Substitutions in a nanobody designed against a DUF1484 family protein

The starting design is a 124-residue nanobody (VHH) modelled against a helical surface of a DUF1484 family protein from Pseudomonadaceae, with its CDR3 loop supplying most of the interface. All structures and effects on binding described here are computational predictions, not measurements. Residues are numbered sequentially along each chain, without an antibody numbering scheme.

Target sequence: MNRSIRNLRKTLDAVAANNEAAAVDVMRAIDQLGDELLCQRLLGIVHRLNQDASDLRQARDDVSVVLIKLA

Starting nanobody: QVQLVESGGGLVQPGGSLRLSCAASGFTFSNGGGGWFRQDPGKEREFVAALDWNDGSTAYADSVKGRFTISRDNAKNTLYLQMNNPKPEDTAVYYCARTPSLRTARRPNLVVYWGQGTQVTVSS

Modelled complex:
């Protein structure tokens, strides 16, 4: 039980980090492109990936709060 | 919450110094660029300085070169602008910016995140 929730929190952390790493790769692509419309679309993807990482970390923190209340 | 929060603005005398700070939350500056822009009322934002977070390379607007220094603190996820020998024409709202790279840091429309801005006023 406690191990399962610990594993869930680790998974949320890992996916958040993966989203941040993907955002970095997209930023590298923007640096190499000259097409303004494509750059703006990729910038939108960067925003979404970073927001999703933030949301995942909030979910990780929310799970910790639930665990404390159930204990 | 992704955000950039500037601090350190205020009133400064010509020939003095002021240091601006920009703390990032919700992301890390690593693997990209950071920069500073400034804006007078009714004008477009003007590039001031930028830094590549990985190798520490920098670029400056000609108007501030030799007087302003951009730097970073990786542990604090914070970008700085040291303003030495400020002039009345440096009076503006200063904005911190996250950029994809040093090369794109001169292009406001490619800025990933903007701070809310901090006022710097250089008395005449």
């Amino acid at each position: 039980m406690n191990r399962s929730i610990r594993n869930l929190r680790k998974t949320l952390d890992a996916v958040a980090a993966n989203n941040e790493a993907a955002a970095v790769d997209v930023m590298r692509a923007i640096d190499q492109l000259g097409d303004e419309l494509l750059c703006q679309r990729l910038l939108g993807i960067v925003h979404r990936l970073n927001q999703d990482a933030s949301d995942l970390r909030q979910a990780r923190d929310d799970v910790s709060v639930v665990l404390i209340k159930l204990a | 919450q992704v955000q950039l929060v500037e601090s350190g603005g205020g009133l400064v005398q010509p020939g003095g110094s002021l240091r601006l700070s920009c703390a990032a939350s919700g992301f890390t500056f690593s693997n990209g660029g950071g920069g500073w822009f400034r804006q007078d009322p009714g004008k477009e934002r003007e590039f001031v300085a930028a830094l590549d977070w990985n190798d520490g390379s920098t670029a400056y607007a000609d108007s501030v070169k030799g007087r302003f220094t951009i730097s970073r603190d990786n542990a604090k996820n914070t970008l700085y602008l040291q303003m030495n020998n400020p002039k009345p024409e440096d009076t503006a709202v200063y904005y911190c910016a996250r950029t994809p790279s040093l090369r794109t840091a001169r292009r406001p429309n490619l800025v990933v995140y903007w701070g809310q801005g901090t006022q710097v006023t250089v008395s005449s």

In CDR3, Arg98, Pro100, Leu110 and Val112 rest on a hydrophobic patch formed by the target's Met27, Ile30 and Leu43. Ser101 and Arg103 hydrogen-bond to the target's Asp31, and Arg107 forms a salt bridge with its Glu36. The backbones of Asn109 and Val112 bond to the target's Gln40 and His47, respectively, while Tyr113 lies against His47 and bonds to Asn50. Outside this loop, the nanobody's Asn31 (CDR1) meets Val24, and its framework residues Gln1 and Val2 reach Ser54 and Asn50. Each variant is compared with the parent sequence, the best design so far. Substitutions are in the nanobody, in CDR3 unless stated otherwise.

The predicted effect of Pro100Ala is weaker binding. Proline sits against the target's Met27 and Ile30, and with alanine the complex cannot be modelled reliably. The ring may help to hold this version of the loop in shape.

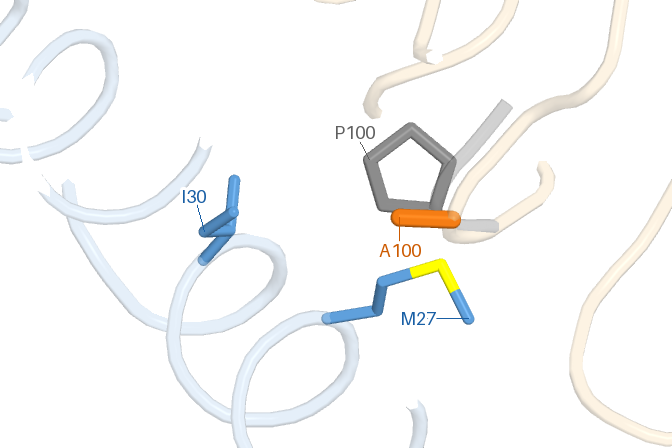
Pro100Ala near Met27 and Ile30, with the old side chain in gray, the new one in orange and target residues in blue. Dashes in these pictures mark polar contacts in a single prediction; only those that persist from model to model count as bonds in the text.

All told, the variant combining Pro100Ala, Leu110Pro and Val112Ala is predicted to bind more weakly. The original residues cover the target's Met27, Ile30 and Leu43, and no dependable arrangement emerges without them. Reduced hydrophobic surface and a relocated proline are both plausible causes.

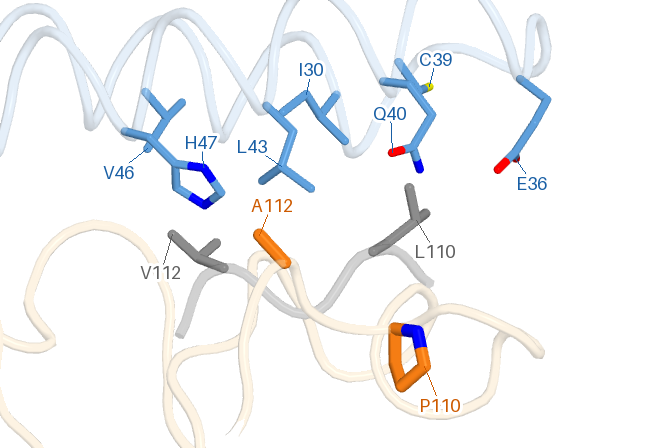
Val112Ala and Leu110Pro laid onto the parent's pose, near target residues including Ile30, Leu43 and His47.

The Thr99His variant is expected to bind the target worse. Threonine only grazes the target's Met27, yet the larger histidine leaves the nanobody's position uncertain. So small an original contact does not explain the result.

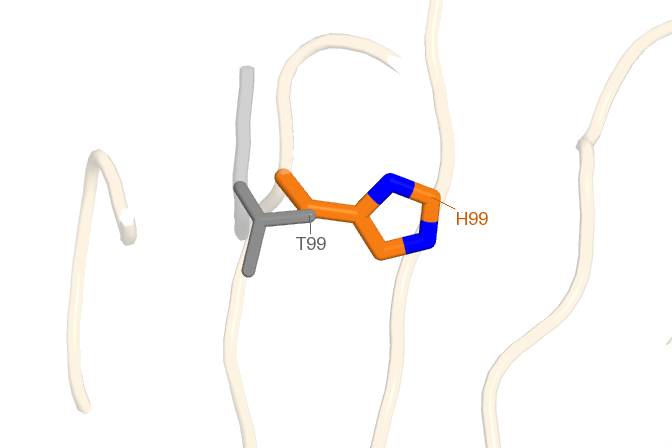
Thr99His, with no target residue close enough to be drawn.

Once Gly26Tyr in CDR1, Arg103Tyr and Val112Trp are introduced, the predicted interaction weakens sharply. In the parent, Gly26 skirts the target's Glu20 and Asn50, Arg103 bonds to the backbone of Asp31, and Val112 fits against Leu43. The variant has no reliable placement. Its new aromatic rings may crowd the interface, but their effects cannot be separated.

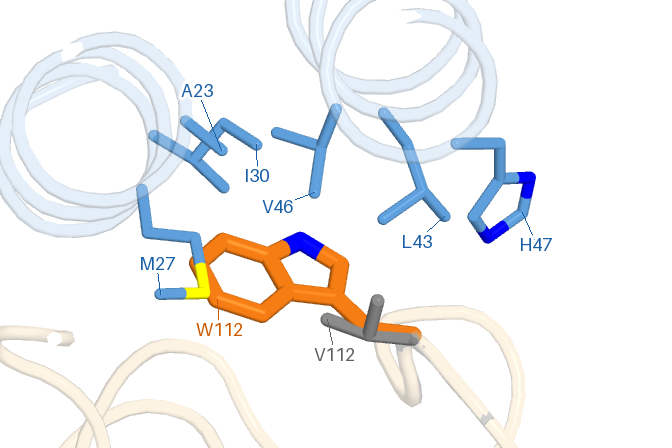
Val112Trp laid onto the parent's pose, near target residues including Met27, Leu43 and His47.

Our model suggests that Pro100Phe hinders recognition of the target. Phenylalanine is hydrophobic, like the Met27 and Ile30 that proline covers, but it yields no trustworthy complex. Since both a smaller and a larger replacement fare worse, this parent may depend on proline's particular shape.

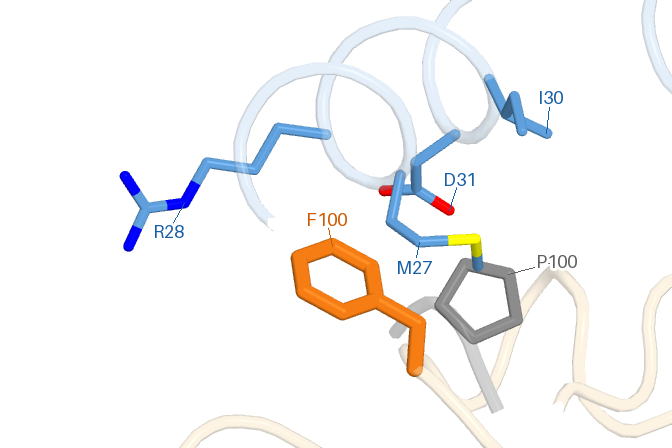
Pro100Phe beside the target's Met27, Arg28, Ile30 and Asp31.

Val112Ile is predicted to make binding weaker. Valine contacts the target's Leu43 while its backbone bonds to His47, and one extra carbon leaves the docking unresolved. There may be little spare room where the backbone approaches the target so closely.

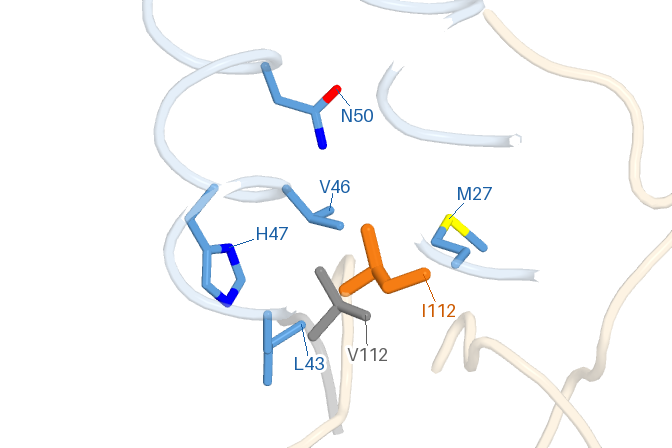
Val112Ile beside target residues including Met27, Leu43 and His47.

Overall, the Arg98Val variant is expected to bind much more weakly. Arginine lies against the target's Met27, and with valine no convincing binding mode is found. The long aliphatic stem of arginine probably provides a reach that valine lacks, although it may also support the base of the loop.

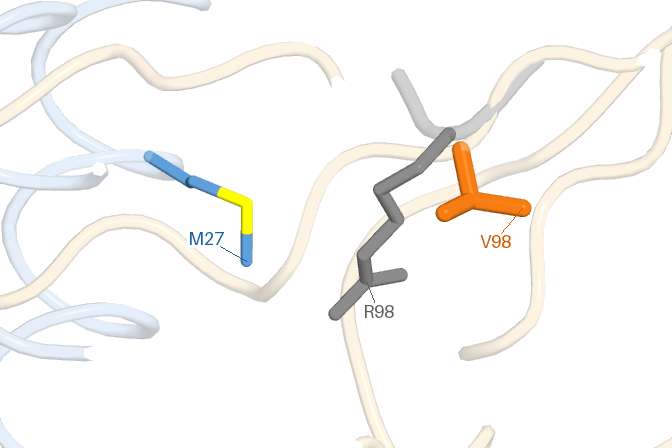
Arg98Val laid onto the parent's pose, near the target's Met27.

The variant carrying Thr104Asn, Val111Tyr and Val112Trp is predicted to bind far worse. Thr104 and Val111 make only marginal contact with the target's Asp31 and Leu43, respectively, whereas Val112 sits firmly against Leu43. The new complex is too uncertain to interpret. Tryptophan at 112 again accompanies a large decline, which suggests crowding, but it is never tested alone.

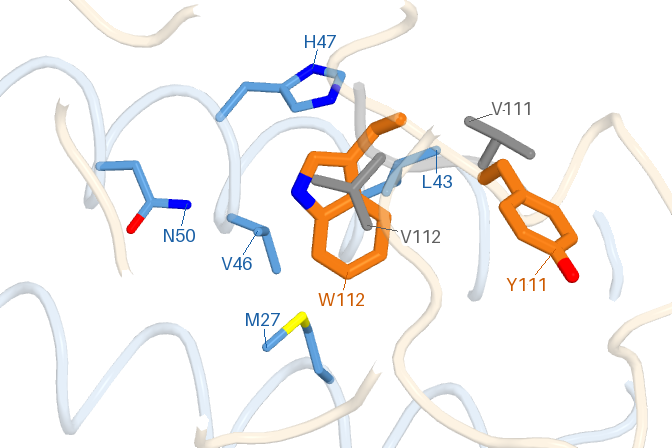
Val112Trp and Val111Tyr laid onto the parent's pose, near target residues including Leu43, Val46 and His47.

With Ser101Gly introduced, the modelled interaction strengthens. Serine packs against the target's Asp31 and hydrogen-bonds to it, while glycine scarcely reaches it. However, the neighboring Arg103 now rests on Asp31 and bonds to it through its own backbone, and Thr104 gains contact with Ile30, although Gln1 loses its bond to Ser54. Removing the side chain appears to let the loop settle differently around the aspartate. This variant becomes the parent sequence.

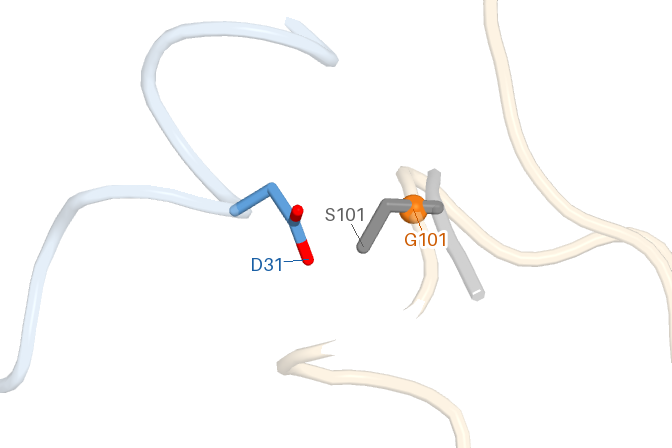
Ser101Gly beside the target's Asp31.

The model suggests that Pro100Ala, made in this new parent, enhances recognition of the target. Alanine keeps proline's contacts with the target's Met27 and Ile30, though Thr104 moves off Ile30. The same substitution was unfavorable beside Ser101, so the preference at 100 depends on its neighbor, perhaps because glycine permits a loop shape that no longer benefits from the ring. Ala100 is carried forward with Gly101.

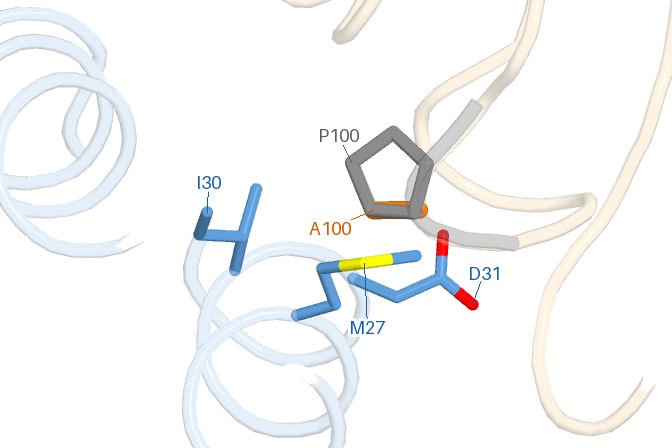
Pro100Ala beside the target's Met27, Ile30 and Asp31.

The expected effect of Arg107Lys is that binding gets weaker. Arginine forms a salt bridge with the target's Glu36, whereas lysine finds no stable partner. New contacts of Thr104 with Ile30 and of Leu110 with Gln40 seem not to compensate. In this parent, arginine's reach and broad guanidinium group may matter beyond its charge.

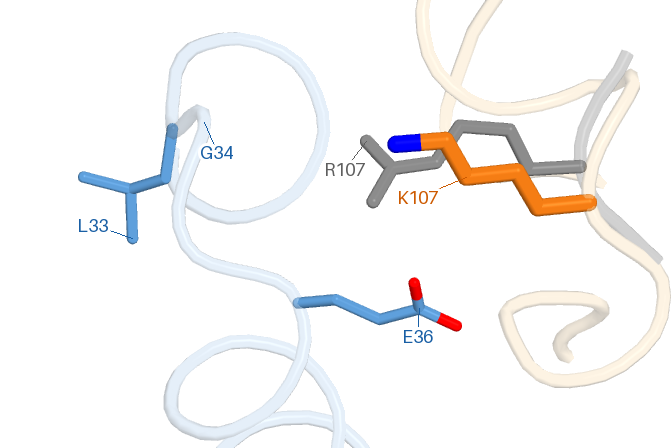
Arg107Lys near the target's Leu33, Gly34 and Glu36.

On balance, the Gly101Ile variant is predicted to bind more weakly. Glycine lies at the edge of the target's Asp31, but isoleucine ends up against Asn50, with the nanobody docked differently. A branched hydrophobic side chain probably cannot be accommodated in the original arrangement.

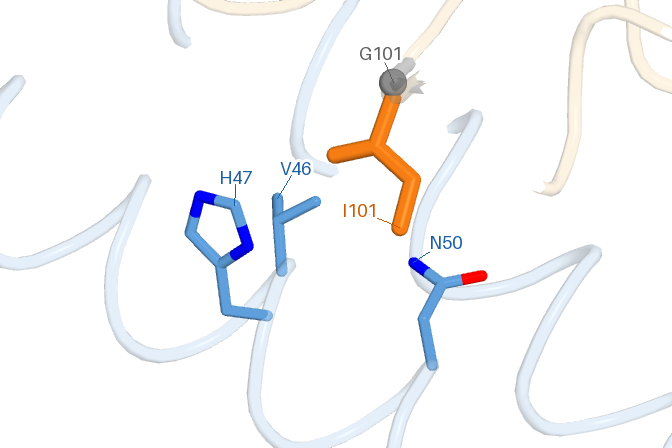
Gly101Ile with the parent laid onto the new pose, near the target's Val46, His47 and Asn50.

The Arg107Ser variant is predicted to bind the target worse. The short, neutral serine only brushes the target's Glu36, so the salt bridge disappears, and Asn109 loses its bonds to Glu36 and Gln40. Arg103 gains bonds to the backbone of Asp31 and Leu33, but the nanobody's Asp52 comes near the like-charged Asp31. The loss thus seems to spread beyond the substituted position.

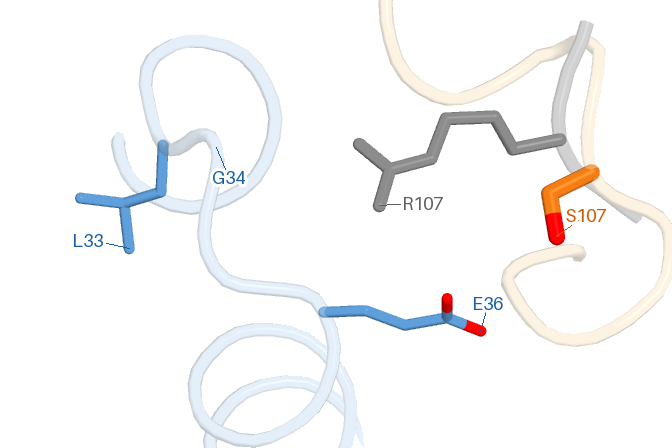
Arg107Ser near the target's Leu33, Gly34 and Glu36.

Once Leu102Pro is introduced, the computed interaction strengthens. Leucine and proline both make only glancing contact with the target's Asp31, so contacts do not account for the gain. Proline restricts the backbone and may steady the turn following Gly101. Pro102 joins the parent sequence.

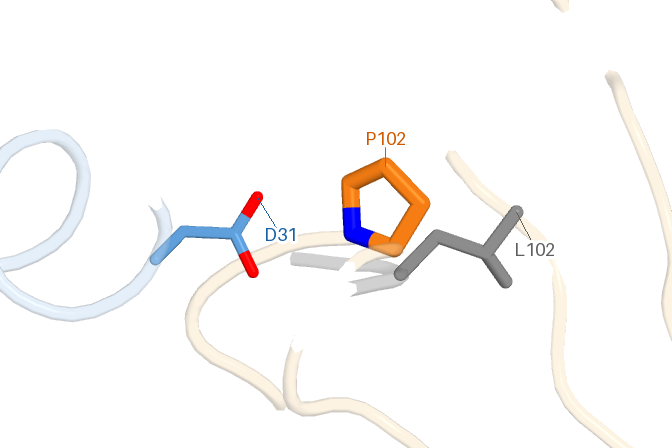
Leu102Pro beside the target's Asp31.

Our model suggests that Val112Ala has little effect on recognition. Alanine gives up the target's Leu43 but retains the contact with Met27 and the backbone bond to His47, while Val2 gains packing against Asn50 and Ala100 against Asp31. Valine's extra bulk appears dispensable here, but with no clear gain the parent is kept.

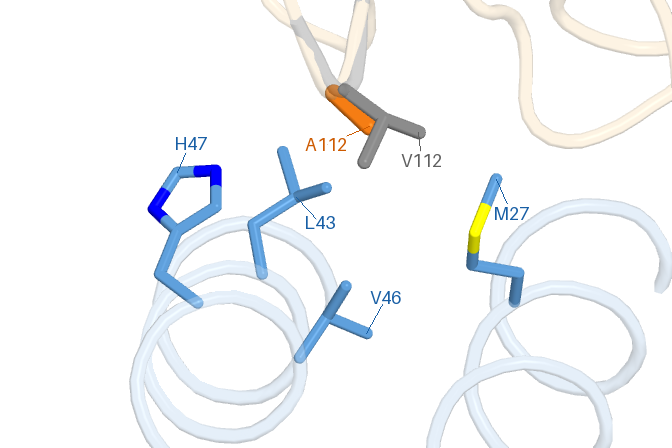
Val112Ala beside the target's Met27, Leu43, Val46 and His47.

The expected effect of Gly101Thr is much weaker binding. Glycine sits just within reach of the target's Asp31, and although threonine could in principle hydrogen-bond there, no credible complex results. Serine, isoleucine and threonine all compare poorly with glycine, suggesting that this position needs either free space or glycine's backbone flexibility.

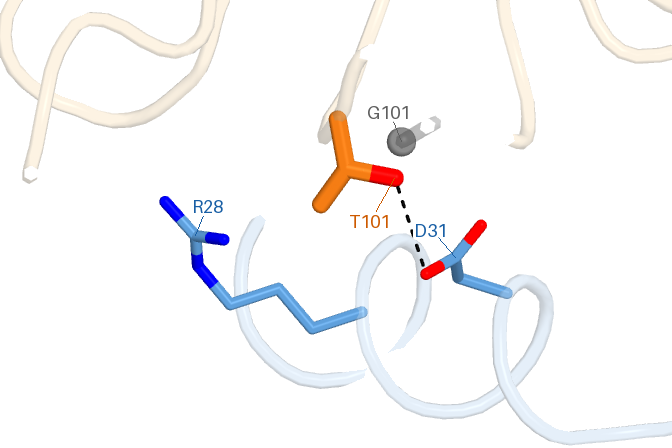
Gly101Thr near the target's Arg28 and Asp31.

Taken together, Asn31Gly in CDR1, Pro108Thr and Val112Ala leave predicted binding about the same. Glycine exchanges asparagine's packing against the target's Val24 for faint contact with Val24 and Arg28, and neither residue at 108 engages the target consistently. Ala112 again loses Leu43 while keeping Met27 and His47, and Ala100 gains Asp31. The combination seems tolerated but is not adopted.

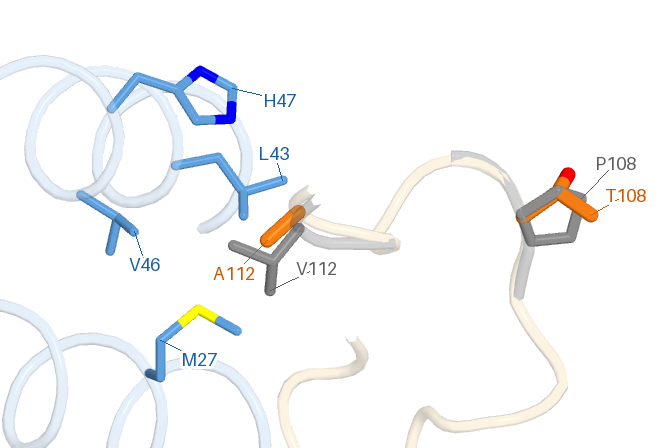
Val112Ala and Pro108Thr, with the target's Met27, Leu43, Val46 and His47.

The Arg107Lys variant of the current parent is expected to bind about equally well. Arginine's salt bridge with the target's Glu36 and its bond to the backbone of Gly34 give way to a light touch on Gly34. Lysine was costly before Pro102 was present, so a steadier loop may rely less on these contacts. Arg107 is retained.

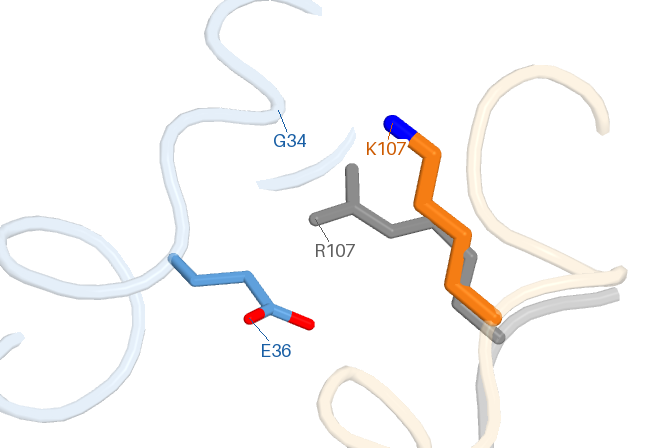
Arg107Lys near the target's Gly34 and Glu36.

When Asn31Gly, Thr99His and Val112Ala are introduced together, the predicted interaction strengthens. Gly31 trades packing against the target's Val24 for slight contact with Val24, Met27 and Arg28, and His99, like threonine, only grazes Met27. Ala112 releases Leu43 but keeps Met27 and its backbone bond to His47, while Val2 gains packing against Asn50 and Ala100 against Asp31. The similar combination with Pro108Thr in place of Thr99His was neutral, which hints at a role for histidine. However, Thr99His alone was unfavorable in the starting design and is not isolated here, and the contacts offer no clear explanation. All three substitutions are kept.

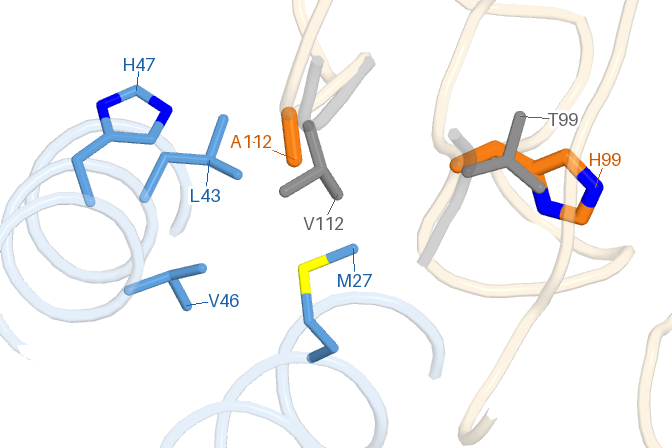
Val112Ala and Thr99His, with the target's Met27, Leu43, Val46 and His47.

This variant is the best design overall. It differs from the start by Asn31Gly, Thr99His, Pro100Ala, Ser101Gly, Leu102Pro and Val112Ala, and it is predicted to bind far better, with a confidently modelled interface.

Final nanobody: QVQLVESGGGLVQPGGSLRLSCAASGFTFSGGGGGWFRQDPGKEREFVAALDWNDGSTAYADSVKGRFTISRDNAKNTLYLQMNNPKPEDTAVYYCARHAGPRTARRPNLVAYWGQGTQVTVSS

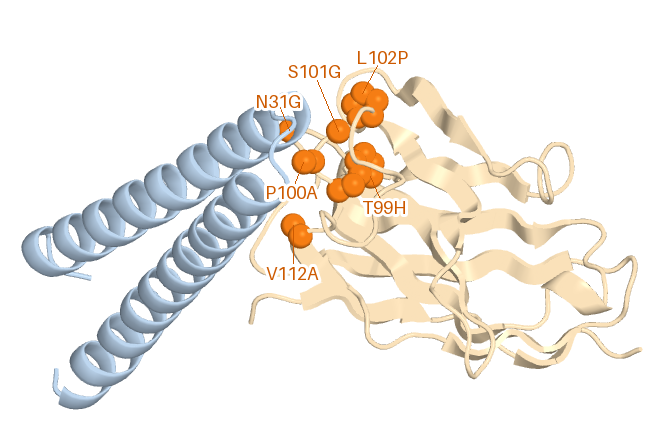
The final complex, with the target in pale blue, the nanobody in pale orange and side chains that differ from the start as orange spheres.

Against this target, the predictions favor a CDR3 that covers the hydrophobic patch closely and surrounds it with hydrogen bonds. The target's Met27 is met by the long side chain of Arg98 and by small residues at 100 and 112, with Ala100 also reaching Ile30 and Asp31. The target's Asp31 is held by the backbones of Arg103 and Thr104 and by the threonine hydroxyl, and Arg103 also bonds to Gln32. Ahead of these residues, the preferred sequence is Ala100, Gly101 and Pro102, with alanine favored only once glycine is present. Polar Asn109 bonds to the target's Glu36 and, through its backbone, to Gln40. The backbone at 112 and the aromatic Tyr113 engage His47, and the tyrosine also bonds to Asn50. At the margins, the nanobody's Gln1 reaches the target's Ser54, Val2 reaches Asn50 and Gln51, and Thr28 reaches Glu20.

The predictions disfavor a side chain at 101, anything larger than valine at 112, phenylalanine at 100 and valine at 98, although the last three preferences are tested only in the starting design. Arginine is the safest choice at 107, even though its salt bridge is not among the final design's main contacts. More generally, the predictions favor small side chains and a well-shaped loop over added bulk, and a substitution that is unfavorable in one sequence can merit another test once its neighbors change.